# Side-chain swaps in a nanobody designed against a UPF0033 protein

The target is a UPF0033 domain-containing protein from Alphaproteobacteria.

Target sequence: MNTVHVVDARGMRCPWPALRAAKAMRAHNEVLILADDPIAPGELEALASRRGWQYMTVDDSRGPAFMLVSGQIPQ

Starting nanobody sequence: QLQLVESGGGLVQAGGSLRLSCTASGSAAFMGWFRQGPGKEREFVAYIIVSGLSTYYADSVKGRFTISRDNAKNTLYLQMNSLKSEDTAVYYCAAWISWGERAKVWGKGTRVTVSS

Co-folded model of the target and the binder:
């Protein structure tokens, strides 16, 4: 039904990957971020922690990818 | 411990279809399919967030493959249509038990061979 929204932030340096991710999360519950700045993983995880979002590193053929999901996910 | 068992692989002609199944012994937060072709590295095929809200596909399979899940049967599916020889691979079911975990649980794989 729904597909994950993709934000392509490759080539962007901090803070832009996290800012683009935060903007996308205003409109989407599940966002996949492509980012190759070496500090982006930590910044995205910190963003997710501050907002109460779930965070996970995932595989993608296009390079480093990170999944953000809003809300509580039942265990 | 979580166990994943794949089935449904086989030999099929190009243009054909197959449906793979993966039965899980327990719950997971995030599931997906990966594949490894001859002489290639393992690559992601499709993901599903277990709540059933969203799916994500590799570009090479988008429009041809559909990932789905039957929560009552605790079973993950991959419907593969319009198969190409490039889809020949061992297909693996994968699961992440909790968000934030880096380690995946893997199935043993099921072989798909697409003849040209």
């Amino acid at each position: 039904m729904n597909t994950v929204h993709v934000v392509d932030a490759r080539g962007m340096r901090c803070p832009w990957p996290a800012l683009r991710a935060a903007k996308a999360m205003r409109a989407h519950n599940e966002v996949l971020i492509l980012a190759d700045d070496p500090i982006a993983p930590g910044e995205l995880e910190a963003l997710a922690s501050r907002r109460g979002w779930q965070y996970m590193t995932v595989d993608d053929s296009r390079g480093p990818a990170f999944m953000l999901v809003s809300g509580q996910i039942p265990q | 411990q979580l166990q994943l068992v794949e089935s449904g692989g086989g030999l099929v002609q190009a243009g054909g279809s197959l449906r793979l199944s993966c039965t899980a012994s327990g719950s997971a937060a995030f599931m997906g399919w990966f594949r490894q072709g001859p002489g290639k590295e393992r690559e992601f095929v499709a993901y599903i967030i277990v709540s059933g809200l969203s799916t994500y596909y590799a570009d090479s399979v988008k429009g041809r493959f559909t990932i789905s899940r039957d929560n009552a049967k605790n079973t993950l599916y991959l419907q593969m249509n319009s198969l190409k020889s490039e889809d020949t691979a061992v297909y693996y079911c994968a699961a992440w038990i909790s968000w934030g975990e880096r380690a995946k649980v893997w199935g043993k794989g099921t072989r798909v061979t697409v003849s040209s």

All structures and effects on binding described here are computed predictions, not experimental measurements.

## The binding loops and the target's strands

Design 1 makes the swap S54L in the binder's CDR2 (numbering is sequential along each chain). Ser54 lies against target Glu30 and hydrogen-bonds to it. The design scores below the starting sequence, which remains the incumbent. No reliable bound arrangement emerges, plausibly because leucine puts a hydrocarbon where the carboxylate had a hydroxyl partner.

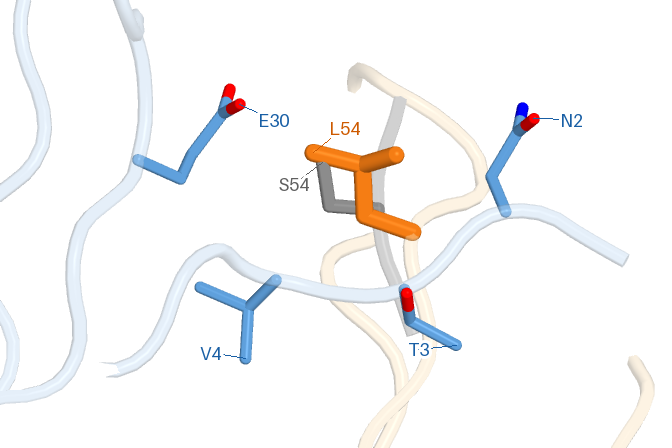
S54L beside target Asn2, Thr3, Val4 and Glu30, with the old side chain gray, the new one orange and the target's residues blue. Throughout, dashed lines are the polar contacts of just the one model drawn; the text goes by what most predictions agree on, which may be fewer bonds.

Design 2 combines F30V, L53I and G100N. Binder Phe30, in CDR1, rests on target Met56, Val58 and Met67; Leu53 grazes target Asn2; and Gly100, in CDR3, forms a backbone hydrogen bond with target Tyr55. The combination underperforms the incumbent in silico. Its placement is uncertain, and the loss cannot be assigned to any one swap.

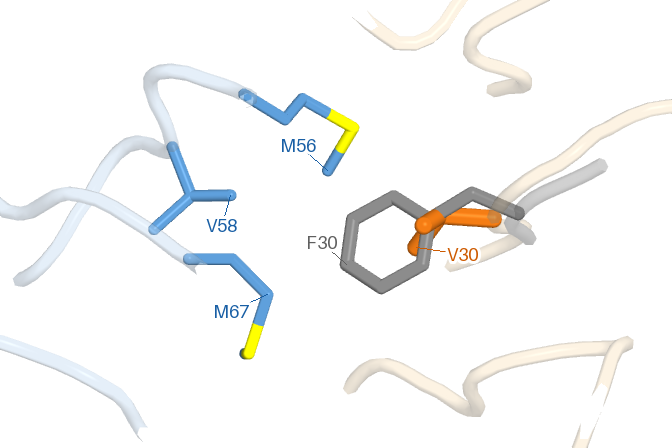
F30V with target Met56, Val58 and Met67.

Design 3 carries W99F in CDR3, where the tryptophan covers target strand residues Gln54, Met56, Met67 and Val69. It scores below the incumbent. The model cannot place it with confidence, but a phenyl ring is probably too small for a patch that the indole spans.

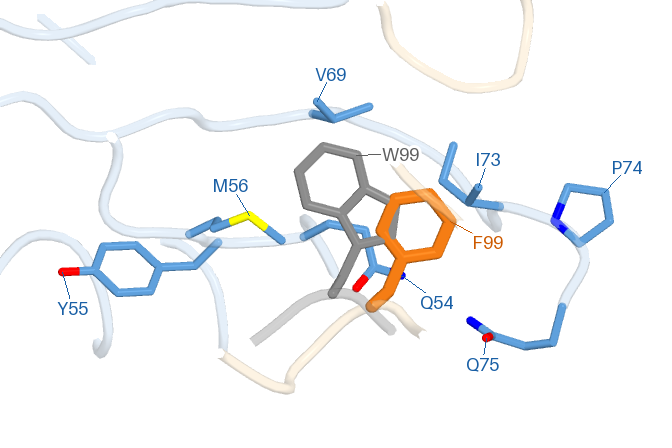
W99F laid onto the earlier design's pose, near target Gln54, Tyr55, Met56, Val69 and Ile73.

Design 4 introduces G52S at a CDR2 glycine with no persistent target contact. It outperforms the starting sequence in silico and becomes the incumbent. Ser52 hydrogen-bonds to target Glu30, joining binder Ser54. A carboxylate can accept several hydrogen bonds, so another small donor likely satisfies it more fully without crowding.

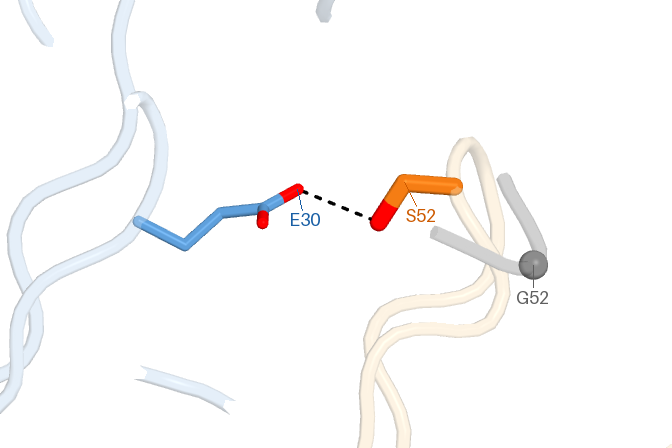
G52S with target Glu30.

Design 5 applies S54L, W96R and W99F. Binder Ser54 now touches target Asn2 while bonding to Glu30, Trp96 in CDR3 leans on target Met56, and Trp99 covers its strand patch. The result scores far below the incumbent and has no dependable pose. S54L and W99F were each unfavorable alone, so the arginine's share is unclear.

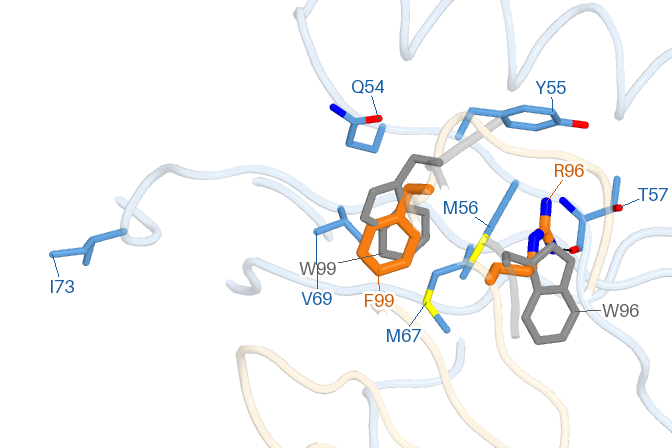
W99F and W96R near target Gln54, Met56, Thr57, Met67 and Val69.

Design 6 places I97E in CDR3, at an isoleucine that makes no lasting contact with the target. It underperforms the incumbent in silico by a wide margin. The complex is poorly defined, and contacts do not explain the result. Added negative charge may be unwelcome near a surface carrying several acidic residues, or it may disturb the loop itself.

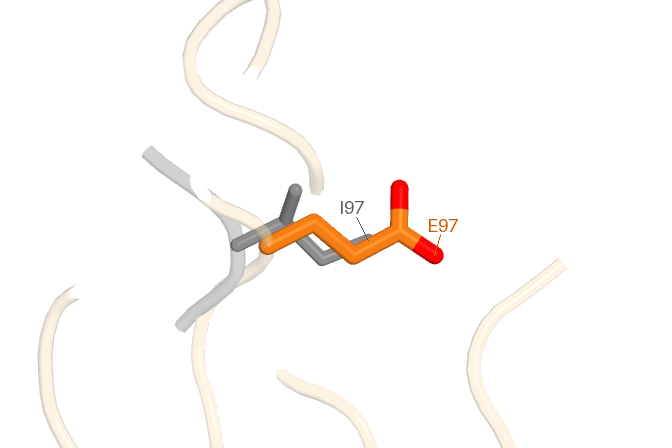
I97E laid onto the earlier design's pose, with no target residue close enough to draw.

## The methionine patch and its acidic borders

Design 7 makes F30L, replacing the binder ring that sits on target Met56, Val58 and Met67. It scores above the incumbent and is carried forward, with Ser52 retained. Leu30 keeps both methionines but gives up Val58, while binder Ile49 gains contact with target Met67. A smaller side chain that is still hydrophobic may let its neighbors settle more closely around the methionines.

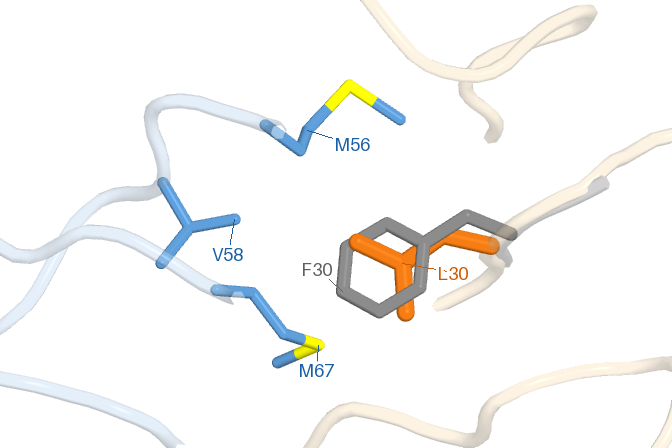
F30L with target Met56, Val58 and Met67.

Design 8 changes consecutive CDR3 residues through W96V, I97T and S98V. Trp96 contacts target Met56, Ser98 only brushes it, and Ile97 has no stable partner on the target. This design falls far below the incumbent in score. The new residues keep much the same contacts, yet binder Leu30 loses target Met67 and binder Phe44 loses target Asp60. A run of β-branched residues, or the missing indole, may shift how the nanobody sits.

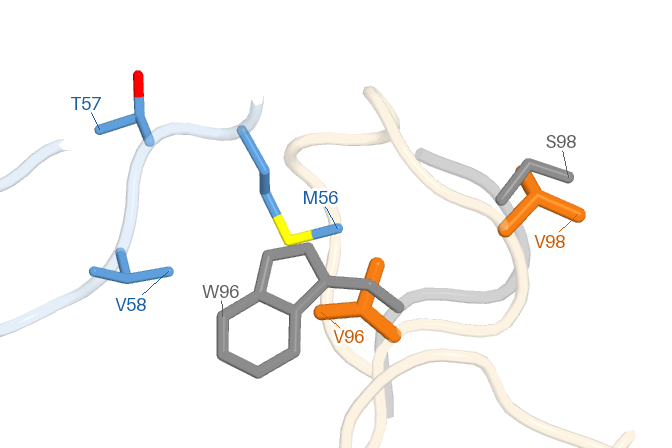
W96V and S98V with target Met56, Thr57 and Val58.

In design 9, S52Y replaces the serine that hydrogen-bonds to target Glu30. The design underperforms the incumbent in silico. Tyr52 reaches target Val69 and makes no bond to Glu30; binder Ser54 now presses against that glutamate, and binder Leu30 loses target Met67. Tyrosine apparently holds its hydroxyl too far out to stand in for serine.

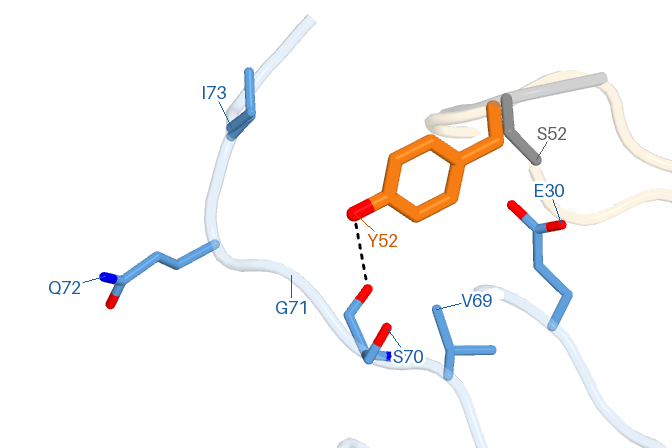
S52Y with target Glu30 and the stretch from Val69 to Ile73.

Design 10 joins W96R, W99F and G100R. Both tryptophans touch target Met56, Trp99 also covers the surrounding strand residues, and Gly100 pairs with the backbone of target Tyr55. The design scores far below the incumbent. Arg96 keeps Met56 and bonds to the backbone of target Thr57, Phe99 trades target Met67 for Ile73, and Arg100 merely skims target Gln54, without the Tyr55 bond. Binder Leu30 and Phe44 also lose Met67 and Asp60, respectively. The new hydrogen bond seems too little to offset these scattered losses.

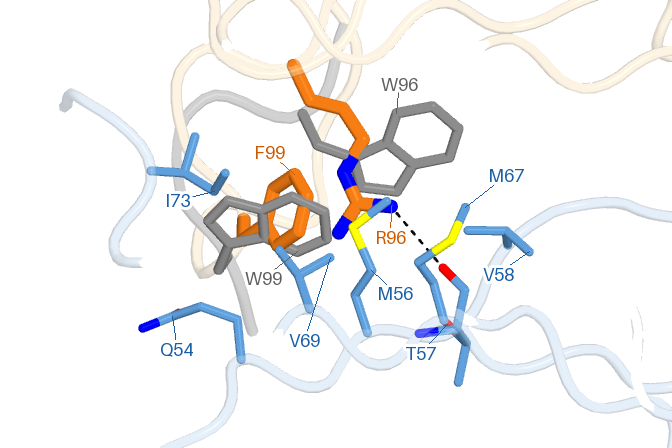
W99F and W96R with target Gln54, Met56, Thr57, Met67, Val69 and Ile73.

Design 11 makes K104N near the end of CDR3, where the lysine forms a salt bridge with Asp59 in a target loop. In silico, it underperforms the incumbent heavily. Asn104 finds no steady partner, probably because it has neither the charge nor the reach to engage the aspartate.

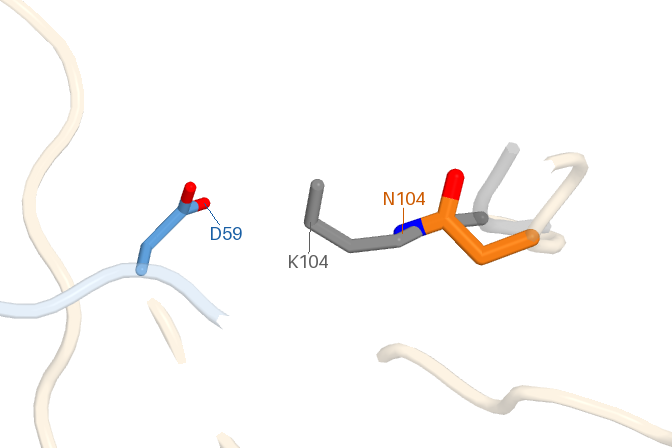
K104N with target Asp59.

Design 12 combines I49L, W96E and W99F. Ile49, in CDR2, lies against target Glu30 and Met67, while the tryptophans cover Met56 and its surroundings. The design scores far below the incumbent, and its binding mode is unresolved. A carboxylate would seem a poor match for Met56, although the accompanying swaps prevent a firm attribution.

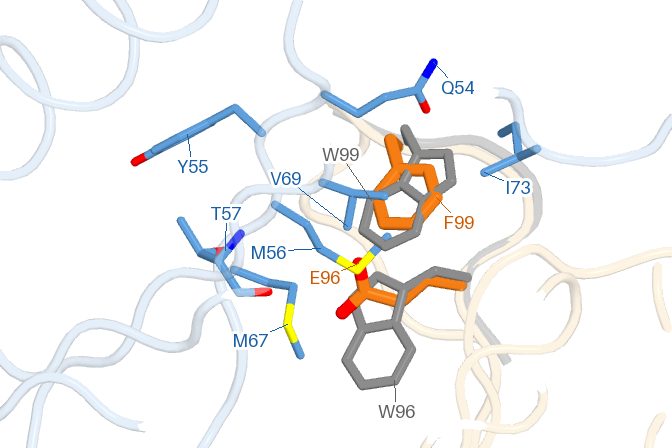
W99F and W96E near target Gln54, Met56, Thr57, Met67 and Val69.

## The Tyr55 strand and the target's N-terminus

Design 13 brings together I97Q, G100F and E101A in CDR3. Ile97 lacks a regular target contact, Gly100 makes the backbone bond to target Tyr55, and Glu101 lightly touches target Met56. The design outperforms the incumbent in silico, and all three swaps are carried forward. Phe100 preserves the backbone bond and adds packing against target Gln54, Tyr55 and the helix residue Glu45. Gln97 and Ala101 gain no contacts, while binder Trp96 now reaches target Val58. The added ring is a plausible source of the gain, but removing a negative charge could also help, and no swap is tested alone.

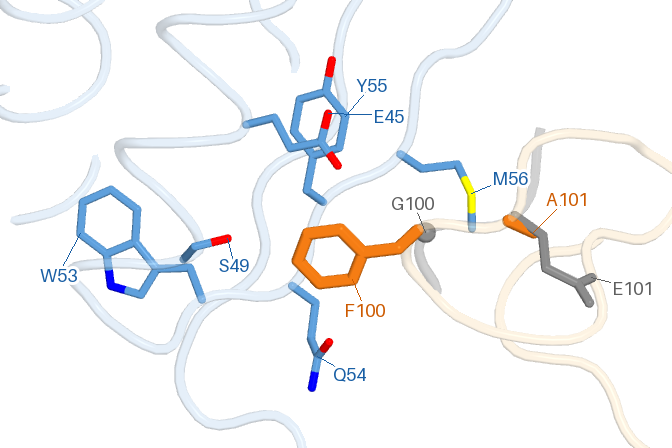
G100F and E101A with target Glu45, Ser49, Trp53, Gln54, Tyr55 and Met56.

Design 14 makes S98N at a CDR3 serine in glancing contact with target Met56. It scores about level with the incumbent, which stays. Asn98 is just as marginal, suggesting that either small polar residue contributes little directly.

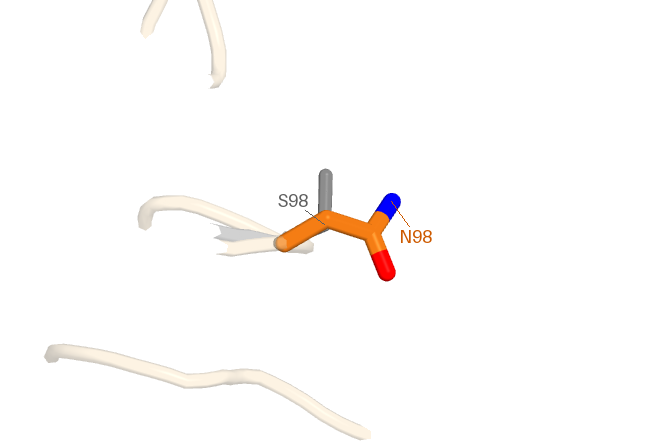
S98N, with no target residue near enough to be shown.

Design 15 carries T55L in CDR2, where the threonine's backbone hydrogen-bonds to the backbones of target Asn2 and Val4. The score is essentially unchanged from the incumbent's, and the swap is not kept. Leu55 retains these bonds and adds contact with target Met1. Main-chain pairing probably matters more here than the side chain, and a chain terminus may be too mobile to reward packing.

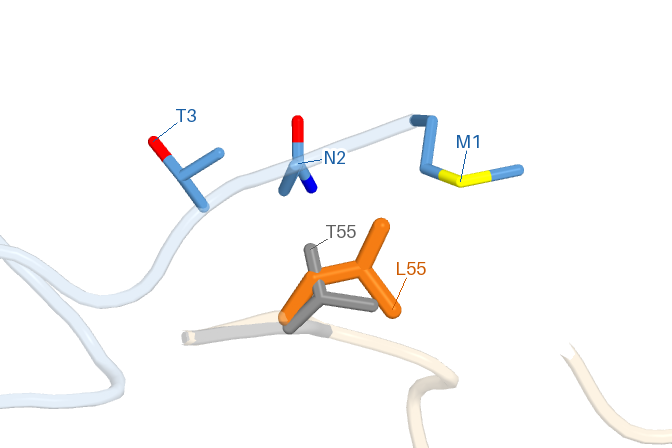
T55L with target Met1, Asn2 and Thr3.

Design 16 makes S54T at the binder serine that touches target Asn2 and bonds to Glu30. It performs on a par with the incumbent in silico, so serine remains. Thr54 keeps the hydrogen bond and lies against target Asn2, Thr3, Val4 and Glu30. Together with S54L, this suggests that the hydroxyl is the important feature and that extra packing adds little.

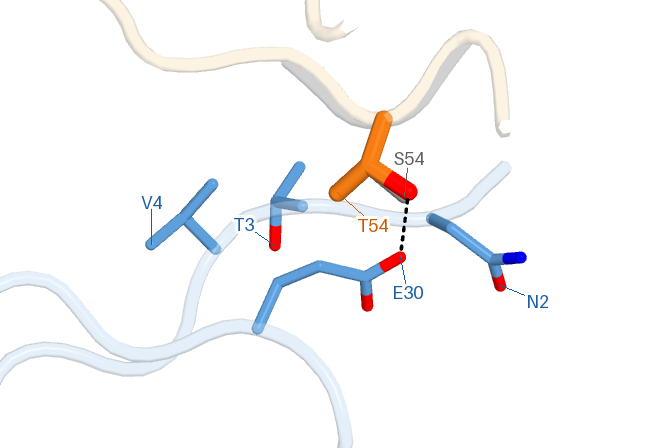
S54T with target Asn2, Thr3, Val4 and Glu30.

## CDR3 along the target from Gln54 to Asp59

Design 17 makes W99F with Phe100 now alongside. In the incumbent, Trp99 contacts target Gln54, Tyr55, Met56, Met67 and Val69. The design scores far below it. Phe99 retains only Gln54, although binder Ile49 gains target Val69 and binder Ala101 forms a backbone bond with target Tyr55. As in design 3, the smaller ring appears unable to replace the indole's broad coverage.

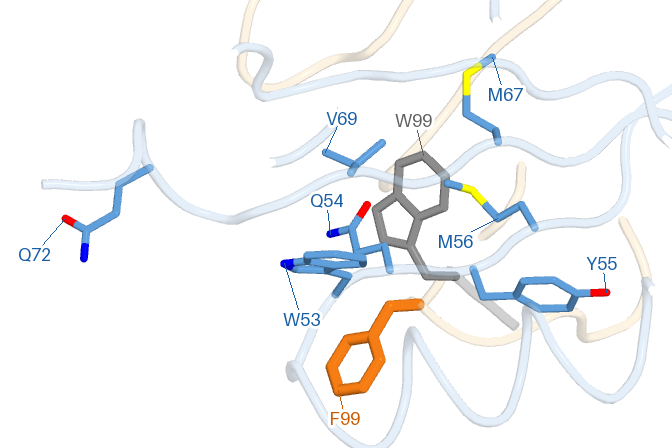
W99F with target Gln54, Tyr55, Met56, Met67 and Val69.

In design 18, K104T replaces the lysine paired with target Asp59. It greatly underperforms the incumbent in silico. Thr104 makes no sustained contact, binder Tyr47 now lies against Asp59, and binder Trp96 loses target Val58. Asparagine and threonine thus fare alike, which points to the salt bridge as the lysine's main contribution.

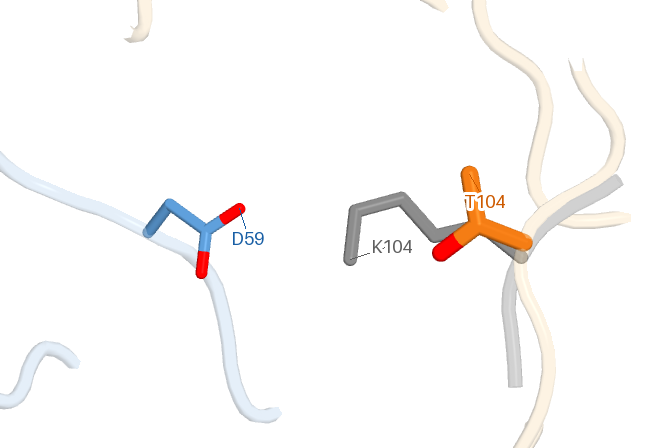
K104T with target Asp59.

Design 19 combines W96K, W99F and F100G. Trp96 touches target Met56 and Val58, Trp99 spans the strand patch, and Phe100 meets target Glu45, Gln54 and Tyr55. The design scores far below the incumbent. Lys96 keeps Met56 and bonds to the backbone of target Thr57, while Phe99 loses Tyr55 and Met67 and picks up Ile73. Gly100 has no stable contact, and binder Leu30 loses Met67. Because glycine supported the Tyr55 bond in earlier designs, the bond's absence here suggests that the swaps jointly displace the loop.

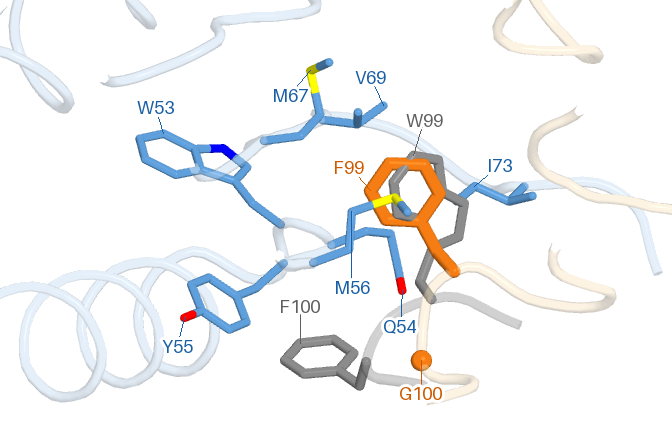
W99F and F100G with target Gln54, Tyr55, Met56, Met67, Val69 and Ile73.

## The interface as a whole

The best of the series is design 13, which carries F30L, G52S, I97Q, G100F and E101A. It scores far above the starting nanobody, and its interface is predicted with confidence.

Final sequence: QLQLVESGGGLVQAGGSLRLSCTASGSAALMGWFRQGPGKEREFVAYIIVSSLSTYYADSVKGRFTISRDNAKNTLYLQMNSLKSEDTAVYYCAAWQSWFARAKVWGKGTRVTVSS

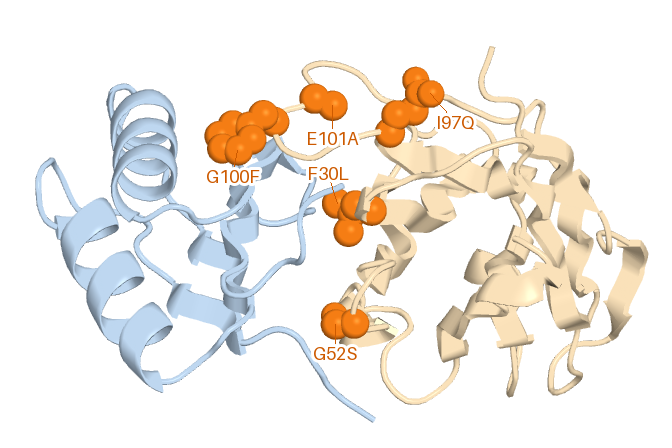
The final complex, with the target pale blue, the binder pale orange and the side chains that differ from the start as orange spheres.

The predictions favor broad hydrophobic coverage of the target's strands around Met56, Met67 and Val69. Binder position 99 does better with tryptophan than phenylalanine, whereas position 30 prefers leucine to phenylalanine, so size must suit each site. Trp96 and Phe100 extend this coverage, though the evidence for both comes only from combined swaps.

Around that patch, the modelled interface rewards specific partners for acidic residues: short hydroxyl side chains at binder positions 52 and 54 for target Glu30, and a long, positive Lys104 for target Asp59. Binder positions 55 and 100 supply backbone hydrogen bonds, and positions 55 and 98 tolerate the single swaps tried. Binder Phe34, Phe44, Tyr47 and Tyr56 engage the target loop from Asp59 to Arg62, but their preferences are untested.

The predictions disfavor shrinking Trp99, putting bulky residues at 52 or 54, replacing Lys104 with a short neutral residue, and introducing glutamate at 97.